Engineer: How does a binder cover greasy helical surface while accommodating the polar side chains scattered through it? That is the problem posed by this DUF47 domain-containing protein from Candidatus Accumulibacter.

Target: MIGRLHQSFTTPINRDQIHSLISDLDMTLNVLQSVANAIDMYGIKQSTVEAREMASLSADACMRLNRAVAALGDKARGEETLNLCKEIEEIETKADRVQQKAITELFKEGANVWQTMKMREFYSLQESVLDCCQDAAKMIEEILIENS

Starting minibinder: QYEELAKDYAKLALKFAEKIAEAIEKMYEKQEDDKDDDDDDDDDDDEEEEEELKKIILAMLKAGKKKLEENRKKLKKKKEEEEEEEEEEEEHE

Analyst: All the structures and binding effects here come from prediction, not from experiment. The binder's first helix lies along target residues including Leu29, Leu32, Ile39 and Val69, while its second reaches target Ile22, Gln33 and Asp40. Substitutions always refer to the binder, and each variant is compared with the parent sequence, the leading design at that point.

Engineer: What happens with Tyr2Met/Leu5Tyr/Leu53Tyr?

Analyst: It gives a predicted loss. In the parent, Tyr2 and Leu5 share target Ile39, and Leu5 also meets target Phe122. Tyrosine may fit that nonpolar spot poorly, but the variant has no reliable placement to show it.

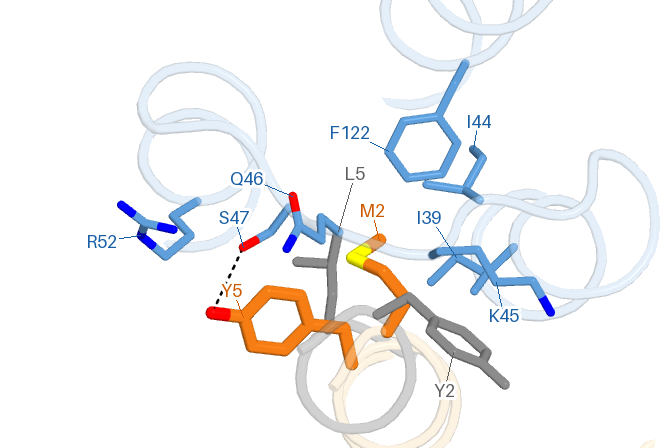
Tyr2Met and Leu5Tyr near target Ile39 and Phe122, with old side chains gray, new ones orange and target residues blue. These views use one predicted model apiece and draw its polar contacts as dashes; the text follows the consensus of the predictions, so the two can differ.

Engineer: And Tyr9Arg/Ala13Met/Ala17Arg?

Analyst: This is expected to be a weaker binder, and its position is uncertain. Tyr9 normally covers target Leu32 and Val35 and hydrogen-bonds to target Gln126, while the alanines face target Leu32 and Leu29. Arginine probably suits these greasy surroundings badly.

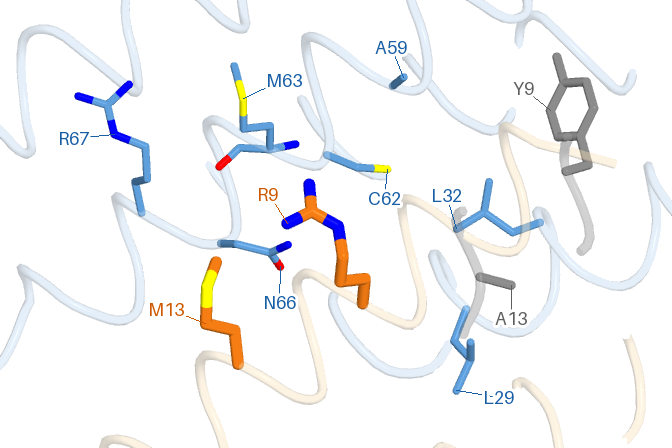
Tyr9Arg and Ala13Met, overlaid on the parent's pose, near target Leu29 and Leu32.

Engineer: What about Glu49Ala/Leu53Ile/Leu68Gln?

Analyst: Predicted binding is essentially unchanged. Ala49 trades a salt bridge with target Arg15 for simple contact, Ile53 has no lasting partner, and Gln68 only grazes target Gln33. These second-helix interactions seem dispensable here.

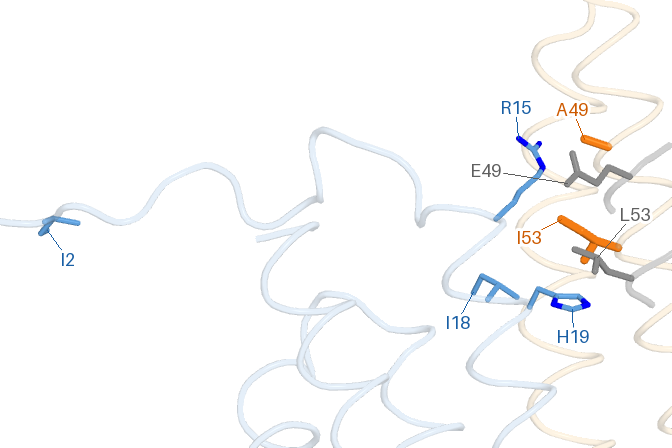
Leu53Ile and Glu49Ala beside target Arg15, Ile18 and His19.

Engineer: How does Tyr2Phe/Ala6Gln/Leu53Gln fare?

Analyst: It brings a predicted gain and becomes the parent sequence. Phe2 keeps tyrosine's contacts with target Ile39, Ile44 and Lys45. Gln6 still meets Ile39 and adds a hydrogen bond to the target's Ala36 backbone, a plausible benefit. However, the binder also shifts, losing contacts that include Lys78's salt bridge to target Asp40, so credit is hard to assign.

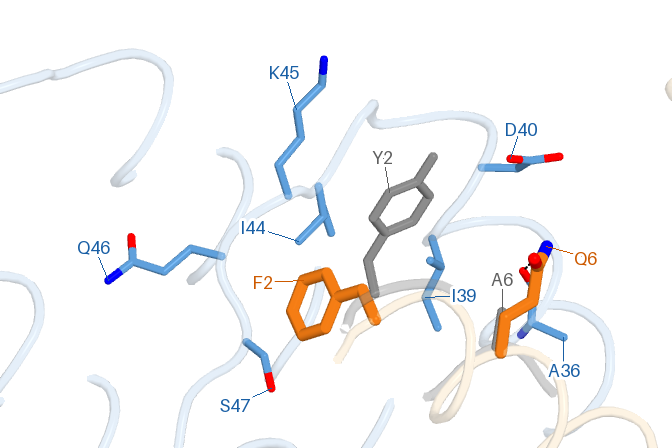
Tyr2Phe and Ala6Gln with target Ala36, Ile39, Ile44 and Lys45.

Engineer: What comes of Gln6Phe/Ala10Ile/Glu50Pro?

Analyst: A large predicted loss. The binder sits differently, with Phe6 against target Leu21, Ile22 and Leu25, and Ile10 against target Leu65 and Asn66. Phenylalanine cannot make Gln6's hydrogen bond, and proline may disrupt the second helix.

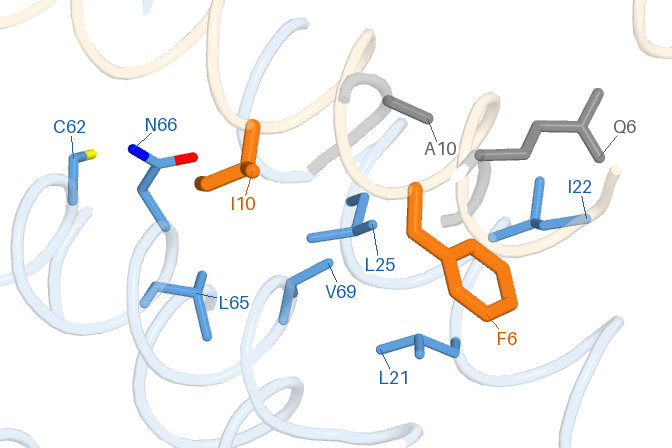
Gln6Phe and Ala10Ile near target Ile22, Leu25 and Leu65, with the old binder overlaid on the new pose.

Engineer: Where does Leu5Gln/Gly64Ile/Asn71Gln land?

Analyst: The variant is expected to bind more weakly. The binder shifts, and Gln5 leaves target Ile39 and Phe122 to hydrogen-bond with target Ser47 and the Ala51 backbone. Ile64 and Gln71 make only glancing contact. The new bonds may not repay the loss of leucine's nonpolar fit.

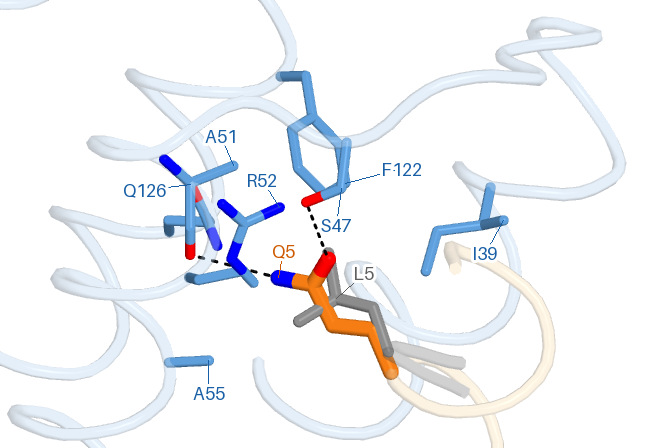
Leu5Gln among target Ile39, Ser47, Ala51 and Phe122.

Engineer: And Phe2Ile/Glu50Ile/Asn71Trp?

Analyst: This one is expected to be a stronger binder and takes over as parent. Ile2 keeps phenylalanine's partners and adds target Ser47. Ile50 rests against target Thr11 and Pro12, where glutamate only skimmed Thr11. Unlike the unengaged asparagine, Trp71 covers target Gln33, Ala36 and Asn37, hydrogen-bonding to the last. Lys78's salt bridge also returns. Broader coverage probably helps, though no substitution is isolated.

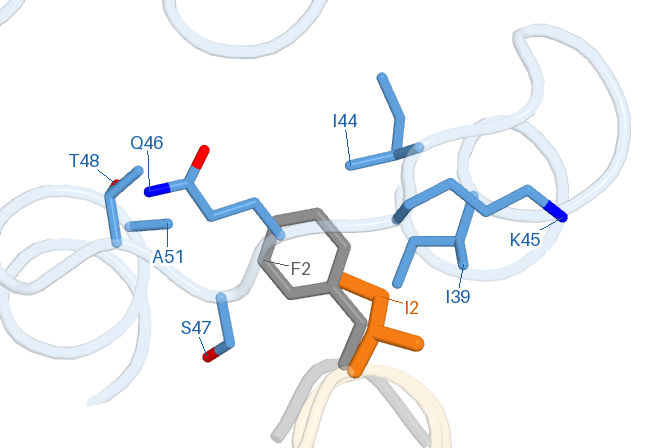
Phe2Ile against target Ile39, Ile44, Lys45 and Ser47.

Engineer: What does Leu5Arg/Lys19Glu/Met60Ile do?

Analyst: The predicted loss is large, and no dependable complex emerges. In the parent, Lys19 meets target Asn66, Met60 meets target Ile22, and Leu5 nestles among target Ile39, Ala51, Arg52 and Phe122. A positive charge in that largely nonpolar niche is one suspect.

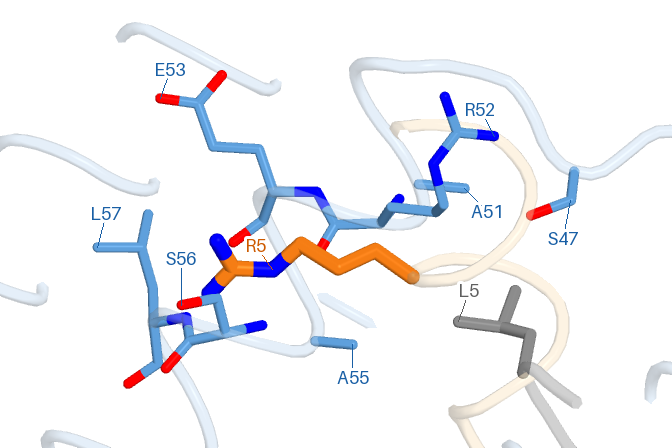
Leu5Arg, overlaid on the parent's pose, near target Ala51, Arg52 and Ala55.

Engineer: How about Gln1Asn/Lys19Asp/Glu88Ala?

Analyst: A predicted gain makes this the parent sequence. The substituted residues explain little: Asn1 brushes target Ser47 and Arg52, Asp19 loosens its contact with target Asn66, and Ala88 stays off the interface. Nearby, binder Ala23, Lys26 and Met27 pick up target Asn66, Ala70 and Val69 respectively, so the helix may seat better.

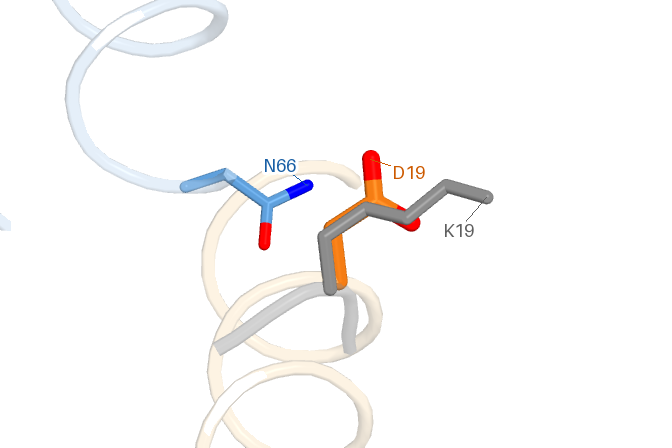
Lys19Asp beside target Asn66.

Engineer: What is the result for Asp46Glu/Glu51Ile/Ile57Phe?

Analyst: Weaker binding is expected. Glu46 loses aspartate's close fit to target Thr11 and Pro12, and Ile51 finds no partner. Phe57 adds target Leu21 to its Ile18 and Ile22 contacts, but binder Tyr28 and Ile50 both let go of target Phe9.

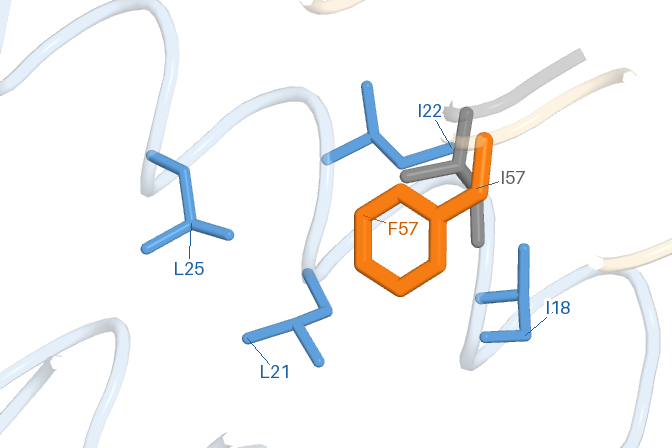
Ile57Phe with target Ile18, Leu21, Ile22 and Leu25.

Engineer: And Asp34Arg/Asp46Glu/Ile57Phe?

Analyst: It also gives a predicted loss. Arg34, in a binder loop, stays clear of the target. Glu46 retains only target Pro12, while Phe57 extends to target Leu21 and Leu25. The two substitutions shared with the previous variant are the likely cause, through a looser loop contact or an oversized ring, but they cannot be separated.

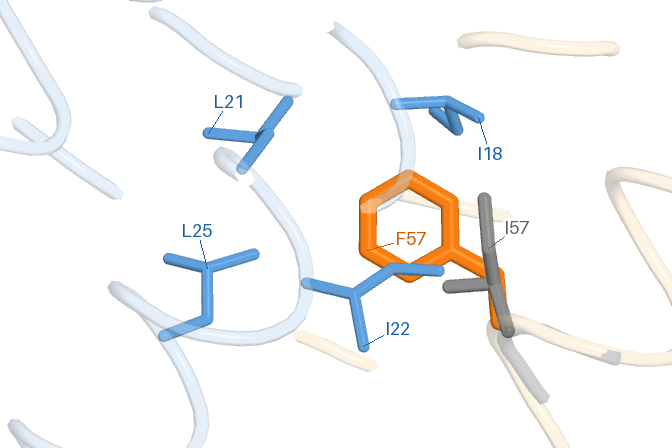
Ile57Phe alongside target Ile18, Leu21, Ile22 and Leu25.

Engineer: What follows from Phe16His/Ile20Val/Ile50Val?

Analyst: There is no appreciable predicted change, so the parent stays. His16 keeps most of phenylalanine's partners, swaps target Leu65 for Leu32, and hydrogen-bonds to target Asn66. Val20 gives up target Asn66 and Val69, and Val50 gives up target Phe9 and Thr10. The new bond might offset the reduced coverage.

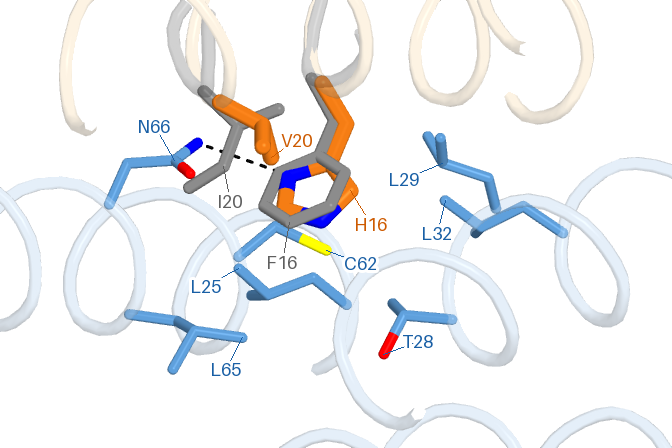
Phe16His and Ile20Val near target Leu25, Leu29, Cys62 and Asn66.

Engineer: What about Ala23Ile/Asp45Glu/Lys54Leu?

Analyst: It is expected to be a much weaker binder. Glu45 and Leu54 hardly engage the target. Ile23 keeps target Val69 and Ala70 but loses Asn66, and the binder shifts, with Ile24, Lys26 and Met27 each dropping a contact. The branched side chain may wedge the helices apart where alanine lets them approach.

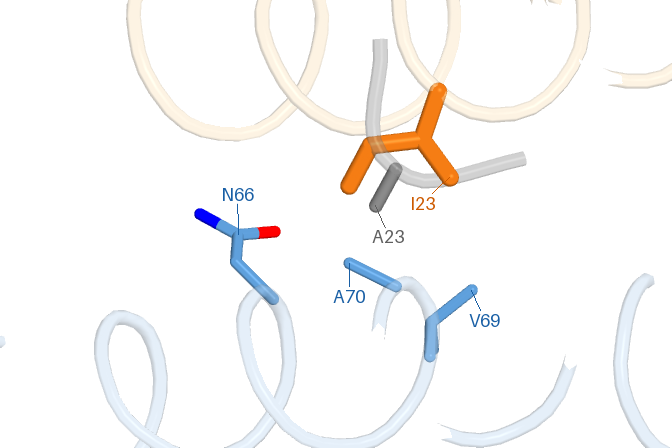
Ala23Ile facing target Asn66, Val69 and Ala70.

Engineer: And Ile2Asn/Met27Asn/Met60Ile?

Analyst: Here the predicted loss is large. Asn2 hydrogen-bonds to the target's Ile44 backbone but abandons Ile39. Asn27 bonds to the backbone of target Val69 and Gly73 but gives up methionine's nonpolar contact with Val69 and Leu72. Ile60 still meets target Ile22. Trading greasy contact for polar bonds probably costs more than it returns.

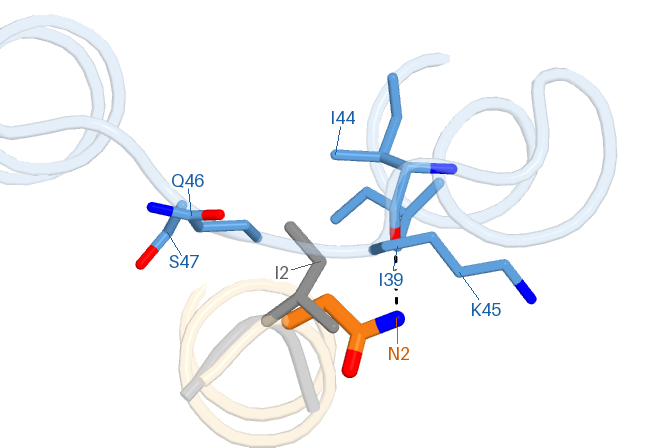
Ile2Asn near target Ile39, Ile44 and Lys45.

Engineer: How does Tyr9Asp/Leu12Asp/Ala23Arg turn out?

Analyst: Far weaker binding is expected, with no trustworthy placement. The parent's Tyr9 and Leu12 both cover target Leu32, and Ala23 fits against target Val69 and Ala70. Charged groups in these places would probably shed water without finding partners.

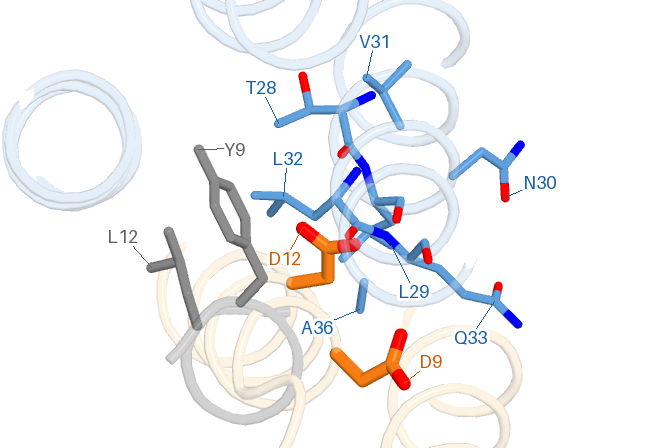
Tyr9Asp and Leu12Asp, overlaid on the parent's pose, near target Leu32 and Ala36.

Engineer: Which design leads overall?

Analyst: The Gln1Asn/Lys19Asp/Glu88Ala variant, which inherits Ile2, Gln6, Ile50, Gln53 and Trp71. Its interface is confidently modelled, and it is expected to be a much stronger binder than the start.

Final sequence: NIEELQKDYAKLALKFAEDIAEAIEKMYEKQEDDKDDDDDDDDDDDEEEIEEQKKIILAMLKAGKKKLEEWRKKLKKKKEEEEEEEEAEEEHE

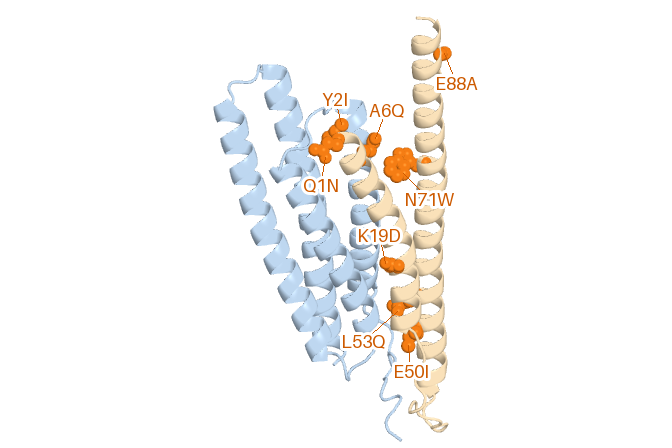
The final complex, with the target pale blue, the binder pale orange and side chains that differ from the start as orange spheres.

Engineer: So what does this target want from a binder?

Analyst: The predictions favor a mostly nonpolar stripe along the first helix, although grouped substitutions leave individual roles inferred. Binder Ile2 and Leu5 cover target Ile39, Tyr9 and Leu12 cover target Leu32, a ring at 16 lies over target Leu29, and small Ala23 and flexible Met27 meet target Val69. Hydrogen bonds seem most useful alongside such contact, as with Gln6, Tyr9 and Trp71. On the second helix, the predictions favor a branched nonpolar residue at 50 against the target's Thr11 and Pro12, and keeping Asp46 and Ile57.

They disfavor charge at binder positions 5, 9 and 12, bulk at 23, and short polar residues at 2 and 27, even when these bring new hydrogen bonds.